The target was the sulfur carrier protein ThiS from Bacillaceae.

Target sequence: MMIHVNGCQTNVPSDVRTMEQLMHYYELQAKSMIVELNKAIVNKDKYASTSLQNGDCIEFVHFVGGG

Starting nanobody, numbered sequentially along the chain: QVQLVESGGGLVQAGDSLRLSCAASGRTFNIKYMGWFRQALGKEREFVAVIRWSNGSTYYTDSVKGRFTISRDNAKNTVYLQMNSLKPEDTAVYYCARFDKKSSSGGKVIEVYIYWGQGTQVTVSS

The predicted pose of the binder on its target:
């Protein structure tokens, strides 16, 4: 399946079908993160029920300290 | 220099409304999100609402959905929180938060800097 992550086209295994599975594939933790699917923020409790499609644009936004 | 100036807090009764404002100063071209967090006495700071600066997409914690509305005025670099049907459990210090995209974001995550306001007290009596 072909998706875009943070503006970069990438290919993920066919068994990565949900946002939760994608985060697991990248070894990302839900803590301190905002996830966007096609410029819409995805609720944490919906990661497992959010399906991915070919051509989807995902952003994983991790919180770090400000200046 | 990033600064956040909050206003609109106060003491109200259950069922009342309040509107919080937070004006951002300094360079604003990197703003990715602005939002609100709150901290009740003896509890950890918790997420309330956030708005994506570029397109106005919003997200709310479940306990405020349908009662609170986050909005923005890009020309004034100001975020608002309209709080309706307030309950005693909404009592907290409300913090404005600004999330700036870092200039370098290689890899699989985008990192943001978080800047906090000083907080404004909201107290809801029964």
């Amino acid at each position: 399946m072909m998706i875009h992550v943070n503006g970069c086209q990438t290919n993920v295994p066919s068994d990565v079908r949900t946002m939760e599975q994608l985060m697991h594939y990248y070894e990302l933790q839900a803590k301190s993160m905002i996830v966007e699917l096609n410029k819409a923020i995805v609720n944490k409790d919906k990661y497992a029920s959010t399906s991915l499609q070919n051509g989807d644009c995902i952003e994983f936004v991790h919180f770090v300290g400000g200046g | 220099q990033v600064q956040l100036v909050e206003s609109g807090g106060g003491l109200v009764q259950a069922g009342d409304s309040l509107r919080l404002s937070c004006a951002a100063s300094g360079r604003t071209f990197n703003i990715k999100y602005m939002g609100w967090f709150r901290q009740a006495l003896g509890k950890e700071r918790e997420f309330v609402a956030v708005i994506r600066w570029s397109n106005g997409s919003t997200y709310y914690t479940d306990s405020v959905k349908g009662r609170f509305t986050i909005s923005r005025d890009n020309a004034k670099n100001t975020v608002y929180l309209q709080m309706n049907s307030l309950k005693p459990e909404d009592t907290a210090v409300y913090y404005c938060a600004r999330f700036d995209k870092k200039s370098s974001s290689g890899g699989k995550v985008i990192e943001v800097y978080i800047y906090w306001g000083q907080g404004t007290q909201v107290t809801v009596s029964s």

None of these binders was made or tested, so all structures and binding effects are computed predictions.

## Variant 1: positions 59, 108, 110 and 113

The substitutions were p.Tyr59Ala, p.Lys108Arg, p.Ile110Asn and p.Tyr113Thr. In CDR2, Tyr59 had touched target Ile41 and Asn43. In CDR3, Lys108 had contacted target Asn6 and Tyr26, Ile110 target Asn6, Glu59 and Val61, and Tyr113 target Val64 through Gly66. The predicted effect on binding was strongly favorable, and this variant became the reference, the design to build on and beat.

Asn110 kept the backbone pairing with target Phe60 and His62 and added a hydrogen bond to target Glu59, plausibly suiting that carboxylate better than isoleucine had. Arg108 preserved the old contacts, while Thr113 made no steady ones. Ala59 lost a hydrogen bond to target Asn43, but the binder's Tyr60 backbone gained one. No single substitution could be credited.

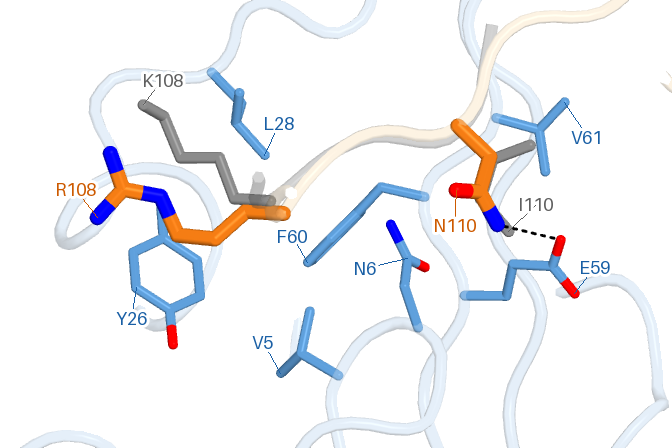
p.Ile110Asn and p.Lys108Arg, old side chains gray and new ones orange, with target Asn6, Tyr26 and Glu59 in blue. In every panel, a dashed line is a polar contact in that particular model; the text counts only contacts that most of the models share.

## Variant 2: positions 33, 52, 58 and 109

Next came p.Tyr33Leu, p.Arg52Gln, p.Thr58His and p.Val109His. Target Glu36 had held a hydrogen bond with CDR1 Tyr33 and a salt bridge with CDR2 Arg52. Thr58 had grazed target Ile41, and Val109 had nestled against target Leu28, Phe60 and His62. What these substitutions did to predicted binding was weaken it greatly.

Gln52 only hydrogen-bonded to target Glu36, Leu33 kept just target Ile34, and His109 left the largely hydrophobic patch. Lost charge pairing and packing probably both mattered.

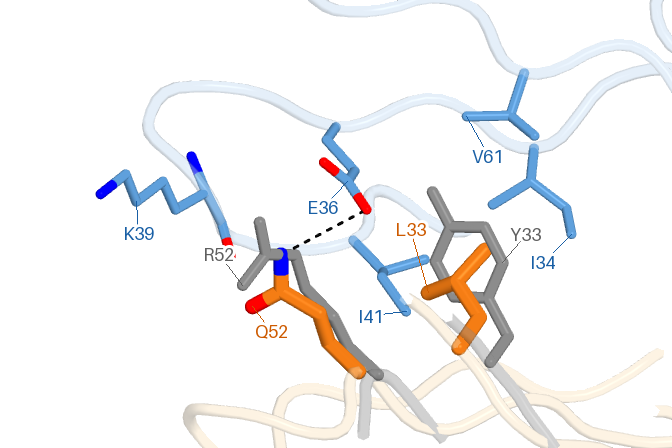
p.Tyr33Leu and p.Arg52Gln beside target Ile34, Glu36 and Ile41.

## Variant 3: positions 55, 57, 107 and 109

This variant combined p.Asn55Leu, p.Ser57Asp, p.Gly107Ala and p.Val109Ile. In CDR2, Asn55 and Ser57 had hydrogen-bonded to the target backbone at Lys39 and Ile41, respectively. The Gly107 backbone had bonded to target Asn6, and Val109 had rested against target Leu28 and Phe60. After these substitutions, predicted affinity was far lower.

No reliable pose emerged, so contacts could not explain the drop, although leucine cannot make asparagine's side-chain hydrogen bond.

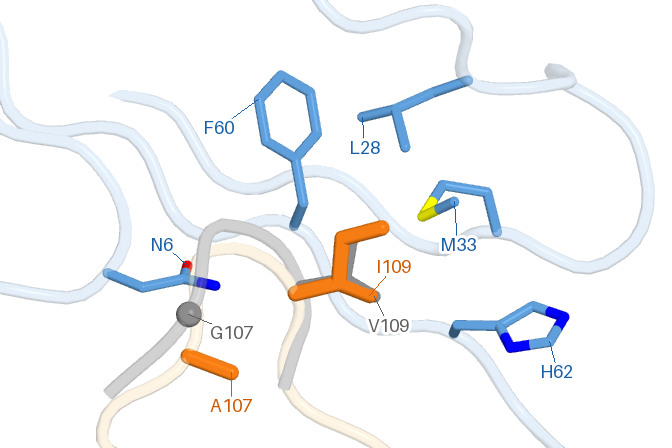
p.Val109Ile and p.Gly107Ala with target Asn6, Leu28 and Phe60.

## Variant 4: positions 57 and 108

Here p.Ser57Asp accompanied p.Arg108Tyr. Ser57 had bonded to the target's Ile41 backbone, and Arg108 had contacted target Asn6 and Tyr26. The variant was predicted to bind much less strongly.

Both new residues kept those contacts, though Ala59 lost target Asn43 and Gly107 lost target Asn6. Such modest shifts did not readily explain the large drop.

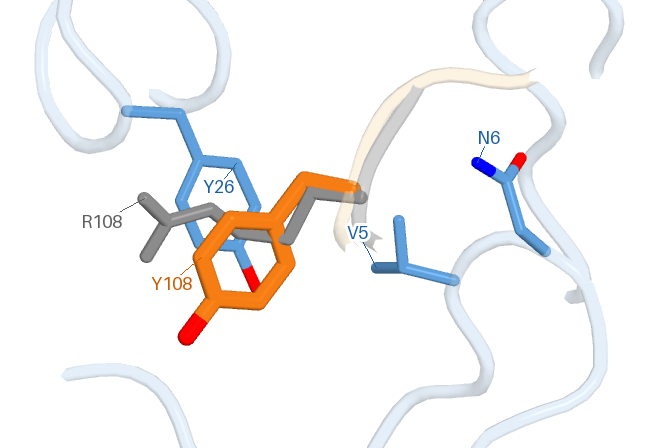
p.Arg108Tyr beside target Val5, Asn6 and Tyr26.

## Variant 5: positions 57 and 114

The pair p.Ser57Arg and p.Ile114Val replaced the serine bonded to target Ile41 and a CDR3 isoleucine lying against target Phe63. Relative to the reference, it strongly disfavored complex formation in the model.

Val114 retained that packing and made backbone bonds to target Val64 and Gly66. Arg57 lost the serine's bond, however, and neighboring Arg52 and Asn55 lost contacts with target Lys39, suggesting that the long side chain had unsettled CDR2.

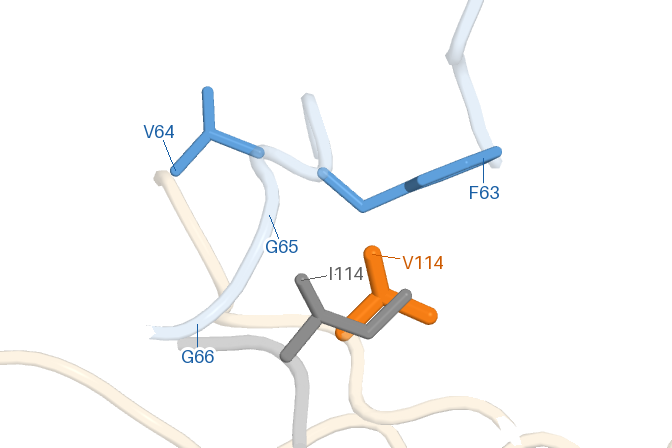
p.Ile114Val alongside target Phe63 through Gly66.

## Variant 6: positions 33, 51, 52 and 57

The substitutions were p.Tyr33Phe, p.Ile51Phe, p.Arg52Asn and p.Ser57Asp. Tyr33 and Arg52 had engaged target Glu36, while Ile51 had grazed target Ile41 and Ser57 had bonded to its backbone. The expected effect was much weaker binding.

The complex could not be modelled confidently. Removing both the hydroxyl and the positive charge facing target Glu36 was a plausible cause.

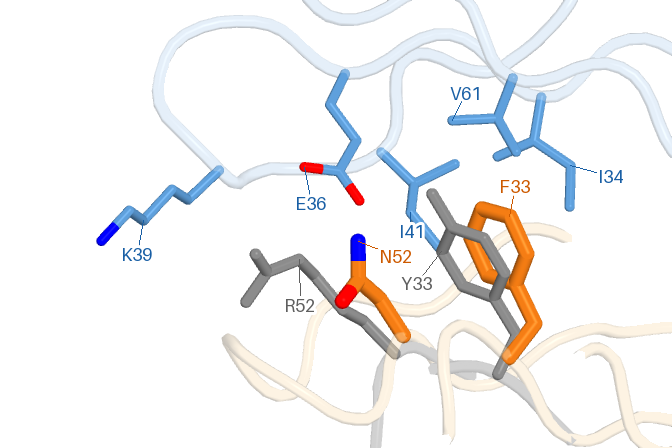
p.Tyr33Phe and p.Arg52Asn, overlaid on the reference pose, with target Glu36, Lys39 and Ile41.

## Variant 7: positions 33 and 57

This variant paired p.Tyr33Phe with p.Ser57Gly. Tyr33 had hydrogen-bonded to target Glu36, and Ser57 to target Ile41. The computed effect on binding was strongly unfavorable.

There was no dependable pose to inspect. Each substitution removed a hydroxyl, hinting that at least one of those hydrogen bonds mattered, though glycine could also have loosened the loop.

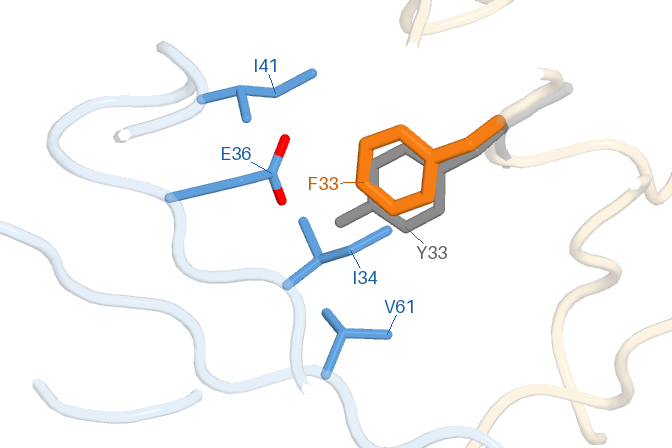
p.Tyr33Phe with target Ile34, Glu36 and Ile41.

## Variant 8: positions 108 and 110

Both p.Arg108Val and p.Asn110Arg fell in CDR3, where Arg108 had leaned on target Tyr26 and Asn110 had hydrogen-bonded to target Glu59. What they did to predicted binding was leave it about as it was, and the reference stayed.

Arg110 formed a salt bridge with target Glu59, and Val108 additionally reached target Phe60. Losses elsewhere may have offset these gains: Phe99 left target Ile34, and Val112 lost its backbone bond to target Val64.

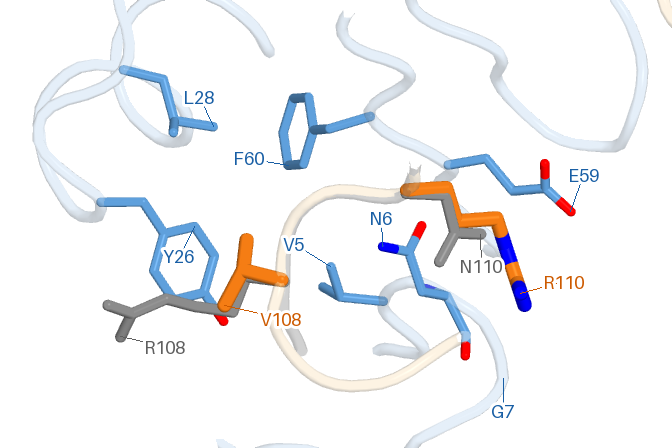
p.Asn110Arg and p.Arg108Val near target Tyr26, Glu59 and Phe60.

## Variant 9: positions 52 and 55

In CDR2, p.Arg52His and p.Asn55Gln replaced the partners of the target's Glu36 carboxylate and Lys39 backbone. After this pair, computed affinity was far lower.

His52, shorter and usually neutral, only brushed target Glu36, and Gln55 touched target Lys39 without hydrogen bonding. This region apparently required charge, precise reach or both.

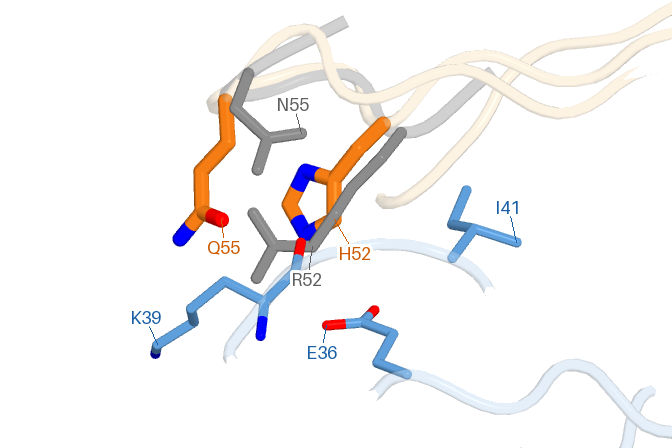
p.Arg52His and p.Asn55Gln beside target Glu36, Lys39 and Ile41.

## Variant 10: positions 52, 107, 108 and 112

This set comprised p.Arg52Lys, p.Gly107Leu, p.Arg108Ser and p.Val112Glu. Arg52 had paired with target Glu36, the Gly107 and Arg108 backbones had bonded to target Asn6, and Val112 had lain against target Val61 and Phe63. The variant was predicted to bind less strongly.

Lys52 preserved the salt bridge, so the trouble more likely lay in CDR3. Leu107 and Ser108 made no stable contact, and Glu112 brought a negative charge close to target Glu59.

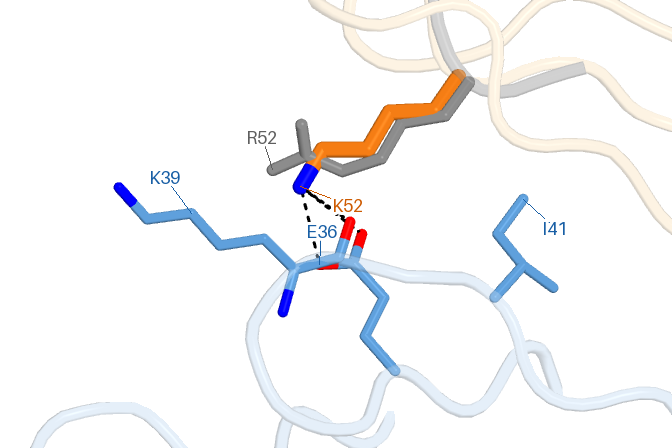
p.Arg52Lys with target Glu36, Lys39 and Ile41.

## Variant 11: positions 57 and 99

Here p.Ser57Asn came with p.Phe99Ser. Ser57 had bonded to target Ile41, and CDR3 Phe99 had contacted target Ile34 and Phe63. Relative to the reference, the pair was predicted to disfavor complex formation strongly.

No trustworthy pose resulted. Serine may have left that hydrophobic surface uncovered, but the substitution at position 57 was equally suspect.

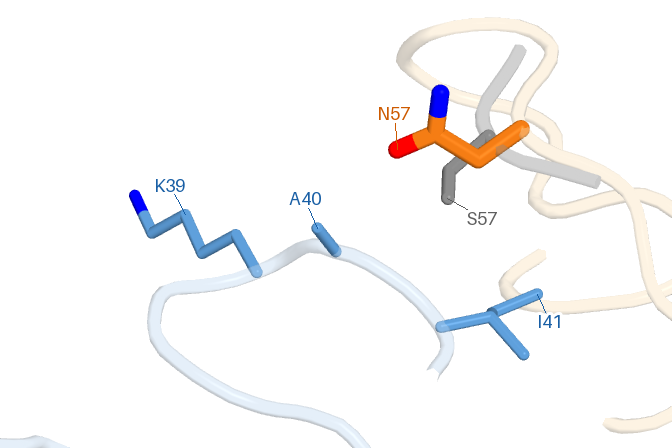
p.Ser57Asn with target Lys39, Ala40 and Ile41.

## Variant 12: positions 58 and 112

The substitutions were p.Thr58Val and p.Val112Glu. Thr58 had skimmed target Ile41, while Val112 had touched target Val61 and Phe63 and paired with the target backbone at His62 and Val64. The expected effect was weaker binding.

Val58 remained peripheral. Glu112 again approached target Glu59 and lost target Phe63 and Val64, making repulsion and disrupted strand pairing the likelier explanation.

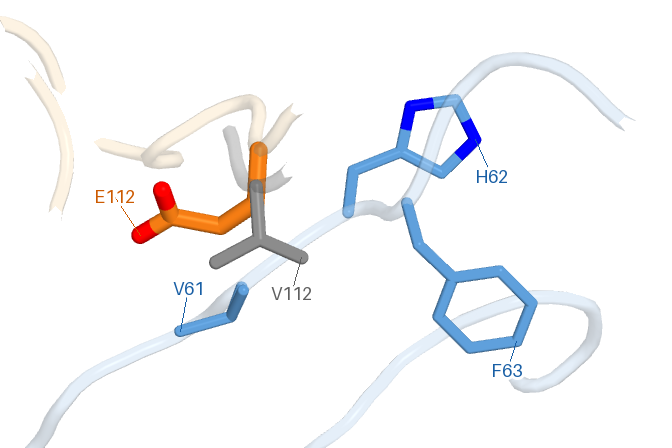
p.Val112Glu alongside target Val61, His62 and Phe63.

## Variant 13: positions 99 and 111

This variant carried p.Phe99Ile and p.Glu111Tyr. Phe99 had contacted target Ile34 and Phe63, whereas Glu111 had scarcely reached target His62 and Val64. The predicted effect on binding was favorable, and the variant became the reference.

Ile99 kept only target Phe63, and Tyr111 settled against target His62. The new ring contact may have helped, although neither substitution was tried alone.

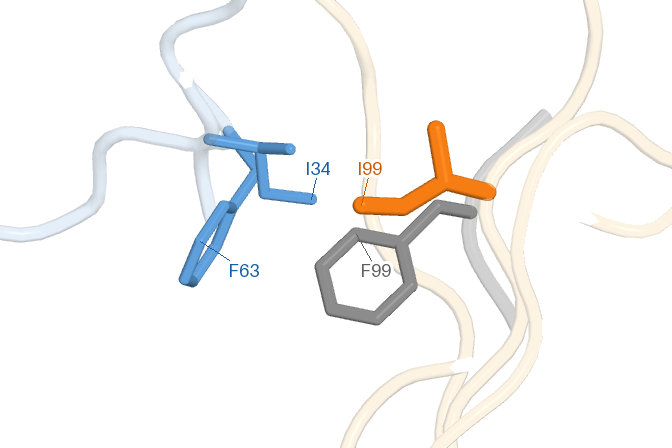
p.Phe99Ile with target Ile34 and Phe63.

## Variant 14: positions 57, 104, 111 and 112

Next were p.Ser57Ile, p.Ser104Gly, p.Tyr111His and p.Val112Leu. Ser57 had bonded to target Ile41, Ser104 had grazed target Asn6, and Tyr111 and Val112 had covered target Val61 through Phe63. What they did to modelled binding was weaken it sharply.

The pose was too uncertain to reveal why, though isoleucine could not have supplied the hydrogen bond of Ser57.

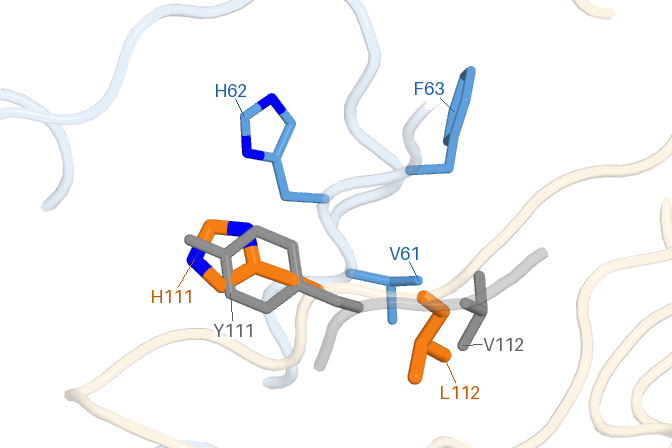
p.Val112Leu and p.Tyr111His with target Val61, His62 and Phe63.

## Variant 15: positions 112 and 113

The adjacent substitutions p.Val112Ala and p.Thr113Leu replaced a valine resting on target Val61 and Phe63 and a threonine skimming target Val64 through Gly66. After them, predicted affinity was higher, and this variant became the reference.

Ala112 gave up side-chain packing but kept its backbone bonds. Leu113 met target Gly66, Ile114 gained packing against target Val64, and Arg108 reached target Val5, although Gly107 and Val109 lost contacts. The strand may have seated better overall.

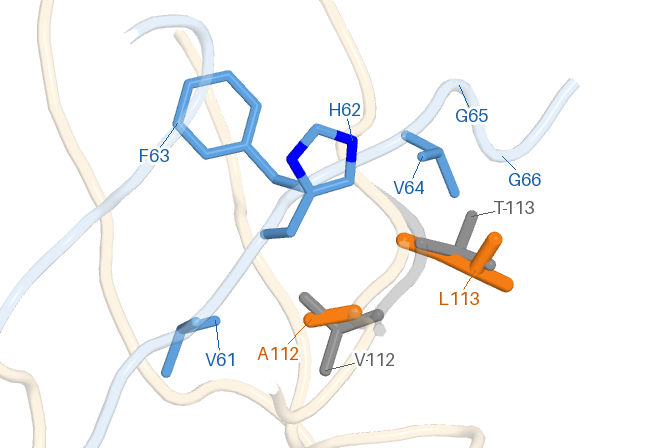
p.Val112Ala and p.Thr113Leu along target Val61 through Gly66.

## Variant 16: positions 32, 108, 111 and 113

This variant combined p.Lys32Tyr, p.Arg108Leu, p.Tyr111Leu and p.Leu113Tyr. CDR1 Lys32 had formed a salt bridge with target Glu59. Arg108 had touched target Val5 and Tyr26, Tyr111 target His62, and Leu113 target Gly66. The variant was predicted to bind far less strongly.

The new CDR3 residues all found packing partners, but Tyr32 offered target Glu59 a neutral hydrogen bond. The missing salt bridge was therefore the leading suspect.

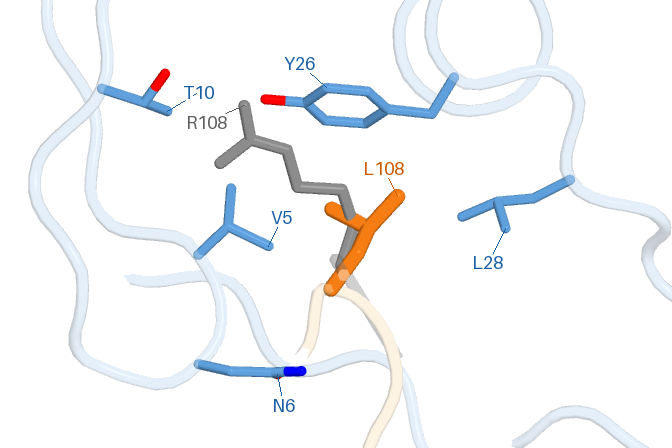
p.Arg108Leu near target Val5, Tyr26 and Leu28.

## Variant 17: positions 32 and 114

Here p.Lys32Ala accompanied p.Ile114Met. Lys32 had paired with target Glu59, and Ile114 had engaged target Phe63, Val64 and Gly66. The expected effect was much weaker binding.

Ala32 made no lasting contact, while Met114 lost packing against target Val64 and the backbone bond to target Gly66. This again suggested a need for the lysine's charge, though methionine may have contributed.

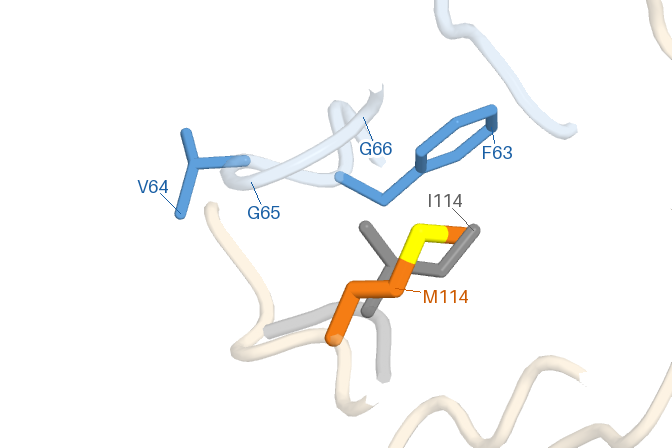
p.Ile114Met alongside target Phe63 through Gly66.

## The resulting design

Variant 15 was best overall and was predicted to bind far better than the start. It carried p.Tyr59Ala, p.Phe99Ile, p.Lys108Arg, p.Ile110Asn, p.Glu111Tyr, p.Val112Ala and p.Tyr113Leu.

Final sequence: QVQLVESGGGLVQAGDSLRLSCAASGRTFNIKYMGWFRQALGKEREFVAVIRWSNGSTAYTDSVKGRFTISRDNAKNTVYLQMNSLKPEDTAVYYCARIDKKSSSGGRVNYALIYWGQGTQVTVSS

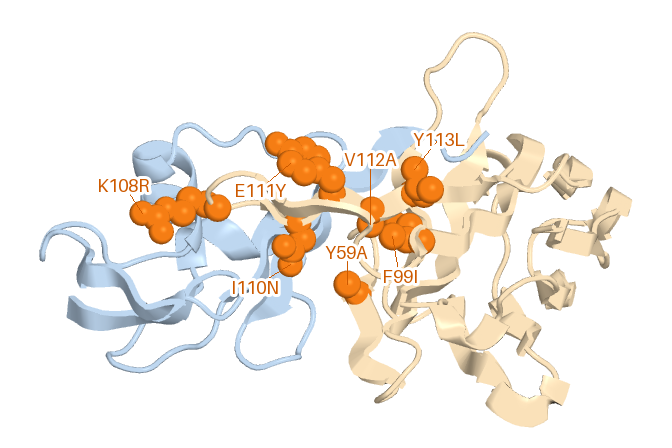
The final complex, with ThiS pale blue, the nanobody pale orange and side chains differing from the start as orange spheres.

## What the predictions favored

Because substitutions always came in groups, these preferences are inferences. The predictions favored positive partners for the target's carboxylates: binder Lys32 for target Glu59, and binder Arg52, supported by the Tyr33 hydroxyl, for target Glu36. They also favored keeping the small, polar Asn55 and Ser57 of CDR2 against the target backbone.

In CDR3, they favored backbone pairing from positions 110, 112 and 114 to target Phe60 through Gly66. The best side chains were a hydrogen-bond donor at 110, tyrosine at 111, a small nonpolar residue at 112, and hydrophobic residues at 99, 109, 113 and 114. Arginine at 108 suited target Tyr26, though valine appeared tolerable alongside Arg110.

The changes to avoid were removing the charge at binder position 32 or 52, placing an acid at 112, and replacing Tyr33 or Ser57, since every variant that replaced either was predicted to bind far worse.